Designing a minibinder against ribonuclease P protein

The target was the ribonuclease P protein component from Alphaproteobacteria.

Target sequence: MTALPHAGRTAGNPIPVGTIRVGRLRKRAEFLGVAASGKKAAAPGVIVQTRRVDAAVPHLDAVADLWLGITCSRKVGNAVKRNRARRRLREAARVVLPRVAASGQDYVLIGRVETLTRPYAALISDLEGALRRLGVAQTGESR

Starting binder: DEDDFENIDEEELAREFLTDVLIWYLKNKDKGSPEEIIKKAFKKFFDFLSDLGLGDKFDEERVYKRVEKIYEELVKKQ

All structures and binding outcomes here were computed from models of the complex, not measured.

The first step changed the binder at Phe5→Leu, Val21→Ile and Lys44→Val. Phe5, in the N-terminal loop, lay against target Phe31, Leu32 and Thr71, while the two helical residues touched target Ala36. The variant was predicted to bind far worse than the start, which remained the incumbent. No reliable pose emerged to explain why.

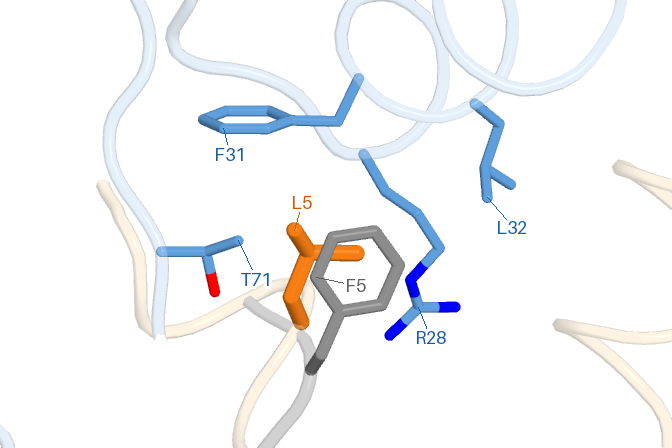
Phe5→Leu near target Phe31, Leu32 and Thr71, with the old side chain gray, the new one orange and target residues blue. Each close-up shows one of several predicted models, with close polar atoms joined by dashes; the text follows the consensus of the predictions, so the two can differ.

Step two combined Phe5→Gln with Phe17→Met and Leu54→Ala. Phe17, in helix 1, touched target Ala35 and Ala36, and loop residue Leu54 touched target Arg74. Predicted binding was far worse, again without a dependable pose. Losing hydrophobic surface at several sites was a plausible cause.

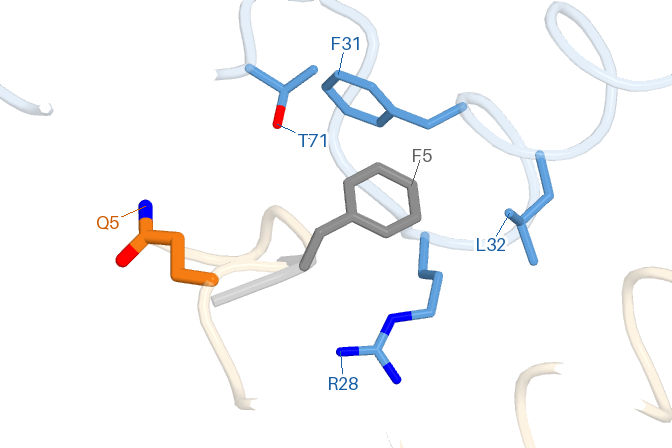
Phe5→Gln, overlaid on the earlier pose, near target Phe31 and Leu32.

Step three tried Glu2→Pro, Ile23→Ala and Pro34→Val. Only Glu2 had a steady contact, a salt bridge to target Arg90. The variant was predicted to bind about as well and was not kept. In a shifted pose, Pro2 rested on target Arg26 and Lys27, and gains apparently balanced losses.

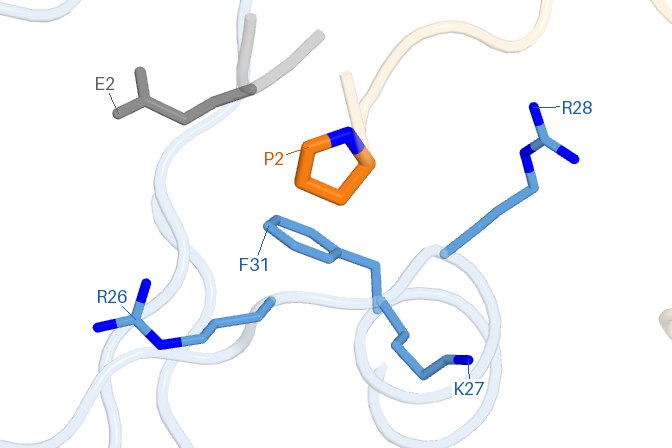
Glu2→Pro near target Arg26 and Lys27, with the old binder overlaid on the new pose.

In step four, Glu2→Pro accompanied Ile8→Leu and Phe48→Trp. Ile8 touched target Arg28, and Phe48, in helix 2, touched target Leu32 and Ala35. This design was predicted to bind worse. Trp48 packed broadly and hydrogen-bonded to target Gln49, but the pose moved and binder Phe5 left target Phe31 and Thr71, possibly outweighing that gain.

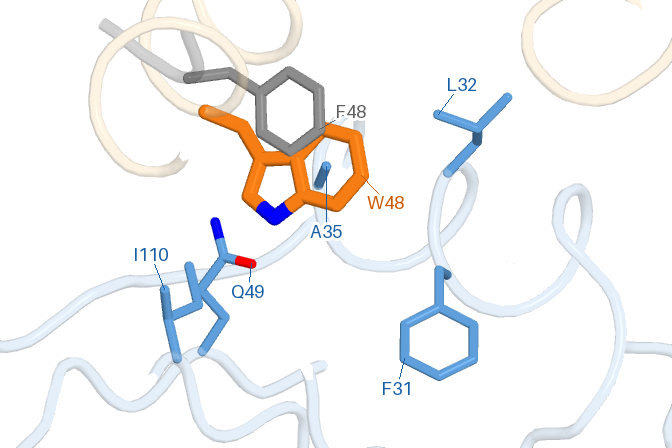
Phe48→Trp among target Phe31, Leu32, Ala35, Gln49 and Ile110.

Step five made Phe5→Lys, Asp47→Ala and Asp51→Asn. Both aspartates, in helix 2, formed salt bridges with target Lys40. Binding was predicted to be far worse, with no trustworthy pose. Removing those acids and putting a charge into a hydrophobic site could each have contributed.

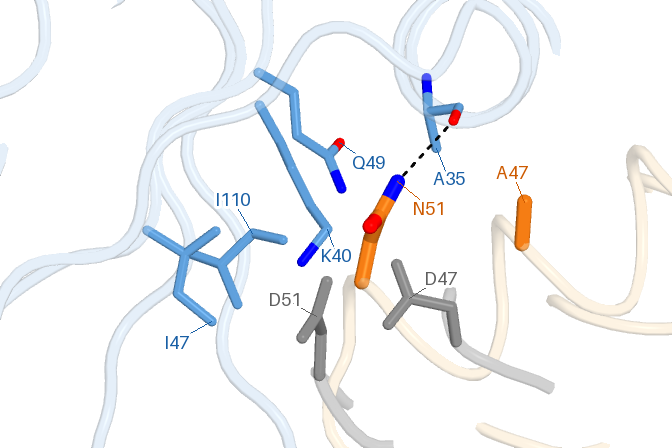
Asp51→Asn and Asp47→Ala near target Lys40 and Ile47.

Step six introduced Asp1→Gly, Glu2→Pro and Asp20→Ala. Asp1 grazed target Arg24 and Arg26, Glu2 paired with target Arg90, and Asp20 grazed target Leu32, Gly33 and Ala36. Predicted to bind better, this became the incumbent. The pose shifted, Gly1 made a backbone hydrogen bond to target Arg28, and Pro2 settled on target Arg26 and Lys27. Since proline had brought no gain in earlier combinations, its companions probably mattered, perhaps by freeing the backbone and removing an acid from a nonpolar surface.

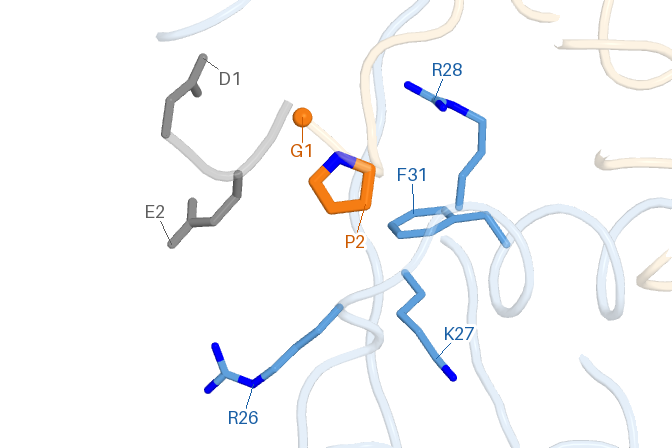
Glu2→Pro and Asp1→Gly near target Arg26, Lys27 and Arg28, with the old binder overlaid on the new pose.

Step seven applied Glu16→Arg, Asn28→Asp and Leu54→His. Glu16 formed a salt bridge with target Arg28, binder Asn28 skimmed target Asp54 and Ala56, and binder Leu54 touched target Arg74. The result was predicted to bind far worse. Arg16 now sat beside target Arg28, making repulsion a likely contributor.

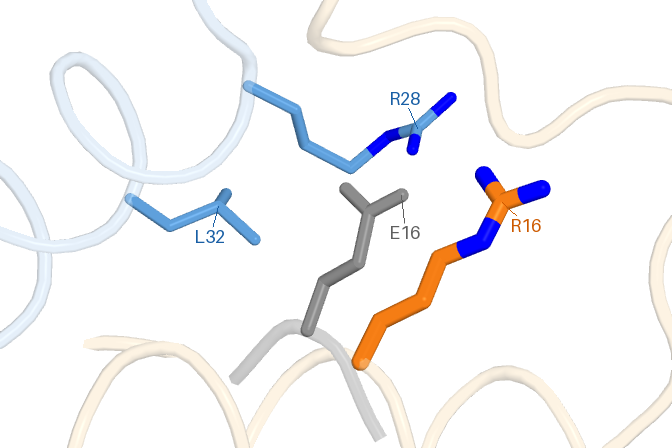
Glu16→Arg near target Arg28 and Leu32.

Step eight tested Pro2→Trp, Asp3→Gln and Val21→Met. Pro2 lay on target Arg26 and Lys27, Asp3 engaged target Phe31, Thr71 and Arg86, and Val21 grazed target Ala36. Predicted binding worsened. Trp2 made only glancing contact and Gln3 none that lasted, suggesting a loosened N-terminus.

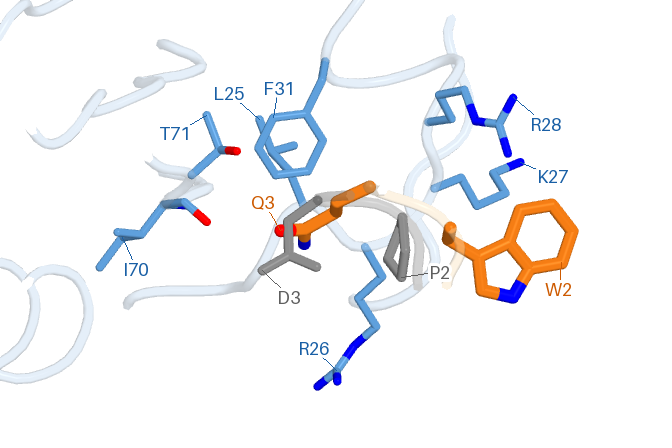
Pro2→Trp and Asp3→Gln near target Arg26, Lys27, Phe31 and Thr71.

Step nine altered helix 2 with Ala41→Gln, Phe48→Tyr and Leu52→Gln. Ala41 touched target Ala36, Phe48 touched target Ala35, Gln49, Thr71 and Ile110, and Leu52 lay against target Thr71. The variant was predicted to bind far worse. Gln52 hydrogen-bonded to that threonine, while Tyr48 lost touch with it. The patch seemed to prefer nonpolar partners.

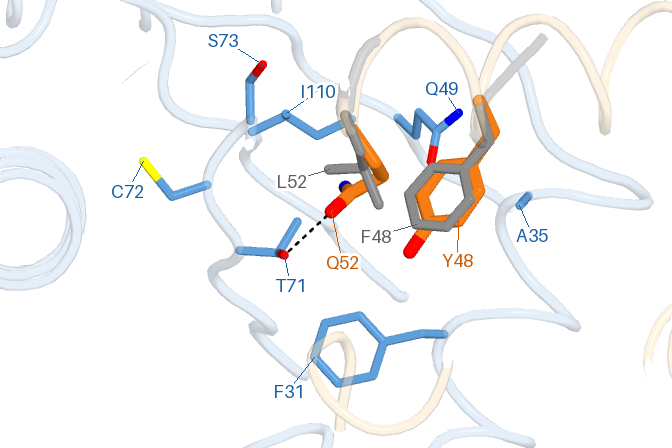
Phe48→Tyr and Leu52→Gln near target Ala35, Thr71 and Ile110.

Step ten brought Phe5→Leu, Thr19→Gly and Ala41→Ser. Phe5 touched target Arg28, Phe31 and Leu32, Thr19 had no steady partner, and Ala41 touched target Ala36. Predicted binding was essentially unchanged, and the incumbent stayed. Leu5 kept only the arginine contact, but Ser41 hydrogen-bonded to the backbone of target Ala36, perhaps compensating.

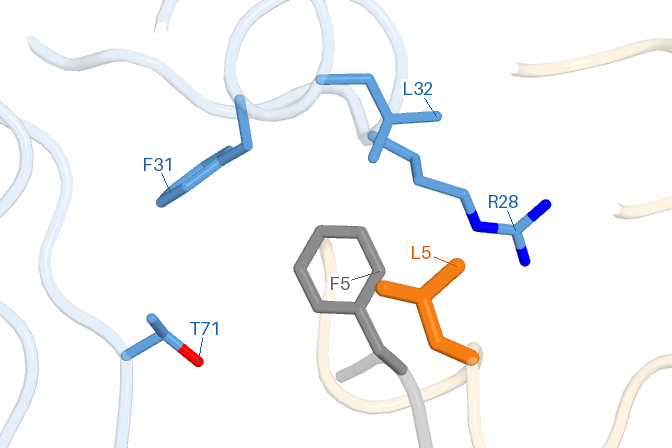
Phe5→Leu near target Arg28, Phe31 and Leu32.

Step eleven joined Pro2→Val and Phe48→Tyr to Asp51→Glu. Pro2 and Phe48 had the contacts described above, and Asp51 paired with target Lys40. This design was predicted to bind far worse. Glu51 preserved the aspartate's contacts, so suspicion fell on Val2, which disengaged, and Tyr48, which again lost target Thr71.

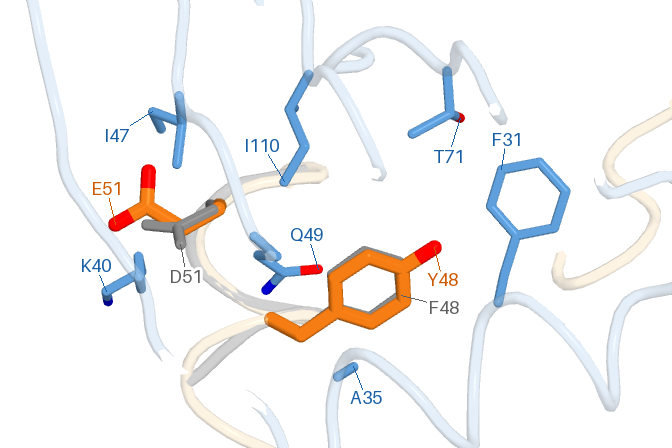
Phe48→Tyr and Asp51→Glu near target Lys40, Thr71 and Ile110.

In step twelve, Phe5→Leu came with Lys44→Asn and Asp56→His. Lys44 touched target Ala36 and hydrogen-bonded to the backbone of target Gly38, while Asp56 paired with target Arg74. The prediction was for worse binding. Leu5 kept the ring's partners, but Asn44 made only a hydrogen bond to the backbone of target Ala36, and His56 lost the salt bridge. Either could have hurt.

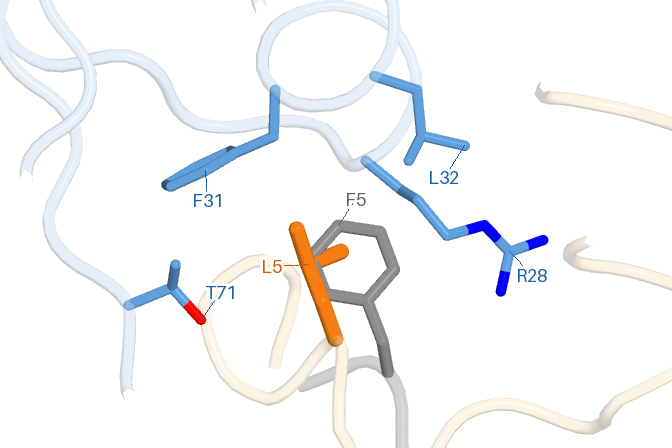
Phe5→Leu beside target Arg28, Phe31 and Leu32.

Step thirteen made three loop changes, Glu6→Asp, Asp9→Ser and Asp30→Gly. Glu6 touched target Arg74 and formed a salt bridge with target Arg82, while the others had no steady contacts. The variant was predicted to bind better and became the incumbent. Asp6 kept both partners, and helix 1 gained contacts with target Ala29 and Leu32, although binder Glu16 lost its salt bridge. Contacts at the changed positions did not explain the gain.

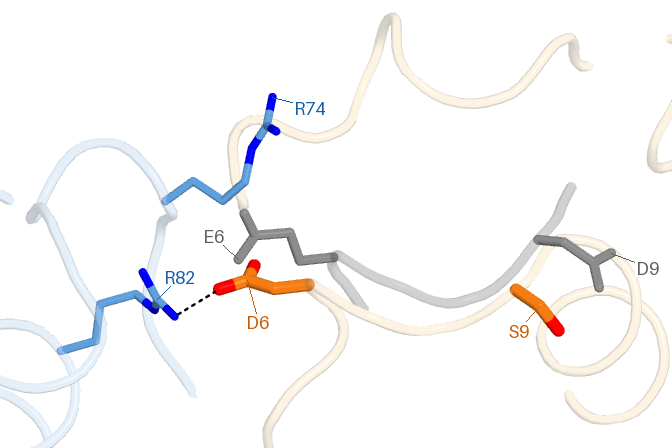
Glu6→Asp and Asp9→Ser, shown with target Arg74 and Arg82.

Step fourteen tried Phe5→Arg, Asp6→Thr and Leu54→Tyr. Phe5 lay on target Arg28, Phe31 and Leu32, and the other two touched target Arg74, with Asp6 also reaching target Arg82. Far worse binding was predicted. The pose shifted and all three positions lost those partners, plausibly because a more positive loop suited this basic surface poorly.

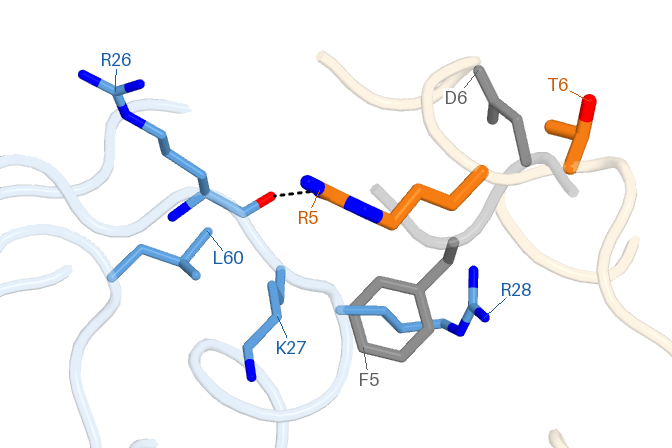
Phe5→Arg and Asp6→Thr with target Arg26, Arg28 and Leu60, the old binder overlaid on the new pose.

Step fifteen combined Phe5→Leu, Lys44→Asn and Lys77→Asn. Phe5 occupied its usual patch, Lys44 touched target Ala36, and Lys77, in helix 3, had no steady contact. The variant was predicted to bind worse. Leu5 retained only target Arg28, and a hydrogen bond from Asn44 to the backbone of target Ala36 apparently did not compensate.

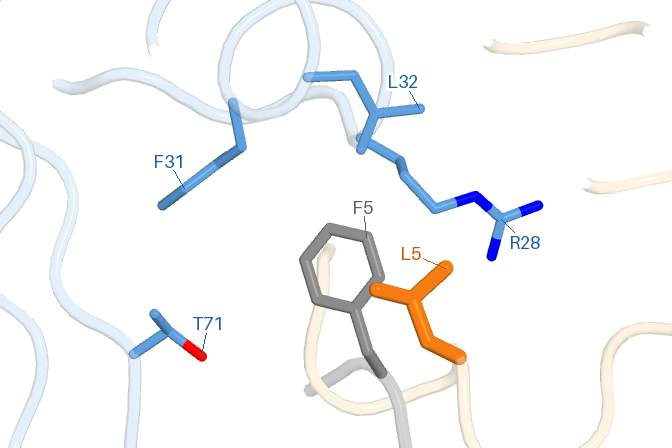
Phe5→Leu with target Arg28, Phe31, Leu32 and Thr71.

Step sixteen introduced Asp3→Gly, Glu16→Gln and Leu52→Lys. Asp3 paired with target Arg86, Glu16 engaged target Arg28 and Ala29, and Leu52 lay against target Thr71 and Ile110. Predicted binding was far worse, with no reliable placement. Deleting a salt bridge and charging a hydrophobic contact were both plausible causes.

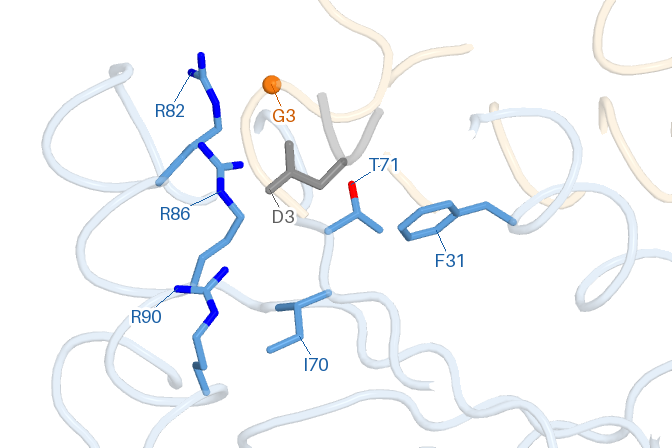
Asp3→Gly, overlaid on the earlier pose, near target Thr71 and Arg86.

Step seventeen tested Asp4→Glu, Leu52→Gln and Gly53→Asn. The backbones of Asp4 and Leu52 hydrogen-bonded to target Arg28 and Arg74 respectively, and Gly53 skimmed target Ser73 and Arg74. This design was predicted to bind far worse and had no dependable pose. A polar residue at binder position 52 was again a suspect, though not tested alone.

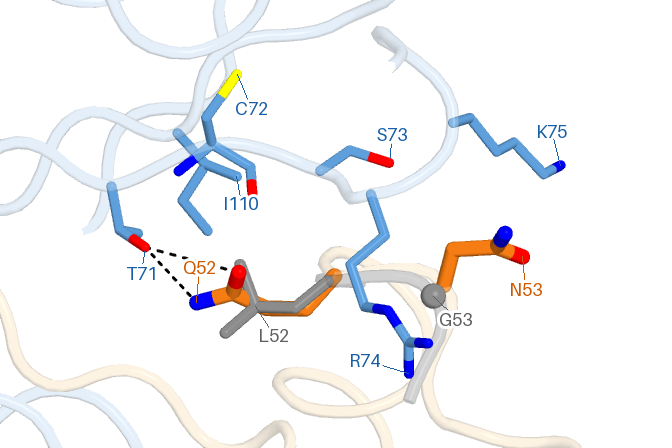
Leu52→Gln and Gly53→Asn near target Thr71, Ser73, Arg74 and Ile110.

Step eighteen made Phe5→Leu, Ile8→Leu and Lys44→Asn. Phe5 and Ile8 both touched target Arg28, and Lys44 touched target Ala36. The variant was predicted to bind far worse. Both leucines kept their predecessors' partners and Asn44 bonded to the backbone of target Ala36, but hydrogen bonds to target Arg28 and Ala29 disappeared elsewhere. Comparison with step fifteen cast suspicion on Ile8→Leu, although the contacts did not explain so large a drop.

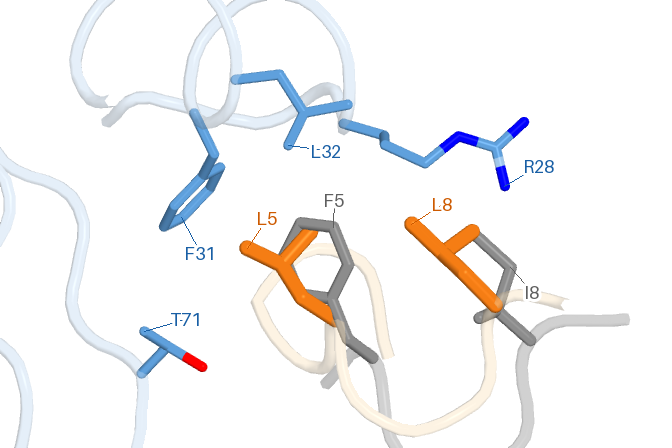
Phe5→Leu and Ile8→Leu near target Arg28, Phe31 and Leu32.

The best design came from step thirteen and was predicted to bind far better than the start, with a confidently modelled interface. It carried Asp1→Gly, Glu2→Pro, Glu6→Asp, Asp9→Ser, Asp20→Ala and Asp30→Gly.

Final binder: GPDDFDNISEEELAREFLTAVLIWYLKNKGKGSPEEIIKKAFKKFFDFLSDLGLGDKFDEERVYKRVEKIYEELVKKQ

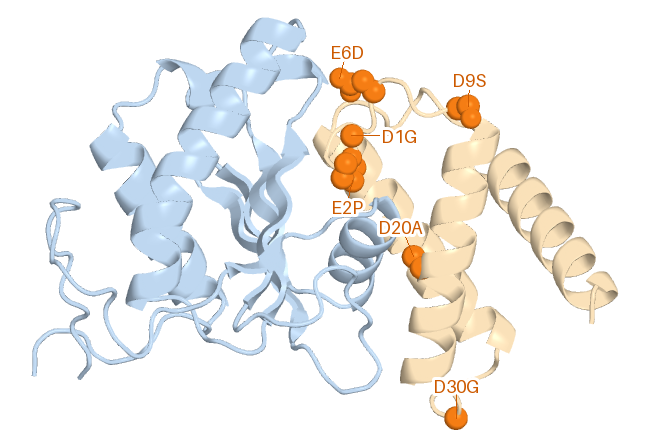
The final complex, with the target pale blue, the binder pale orange and side chains that differ from the start as orange spheres.

The predictions favored an N-terminal loop fitted to the target's basic surface. Binder Gly1 and Asp4 offered backbone hydrogen bonds to target Arg28, Pro2 lay on target Arg26 and Lys27, and acids at binder positions 3 and 6 paired with target Arg86 and Arg82. Binder position 5 called for a hydrophobic side chain against target Phe31 and Leu32, preferably phenylalanine, with isoleucine retained at position 8.

On the helices, the predictions favored a small nonpolar Ala20 against target Ala29 and Leu32, hydrophobic Phe48 and Leu52 against target Thr71 and Ile110, and an acid at binder position 51 for target Lys40. They disfavored designs with polar or charged side chains at binder positions 5 and 52, tyrosine or tryptophan at 48, arginine at 16, or replacements for Lys44 and Leu54. Because every step bundled several changes, each of these preferences remained an inference.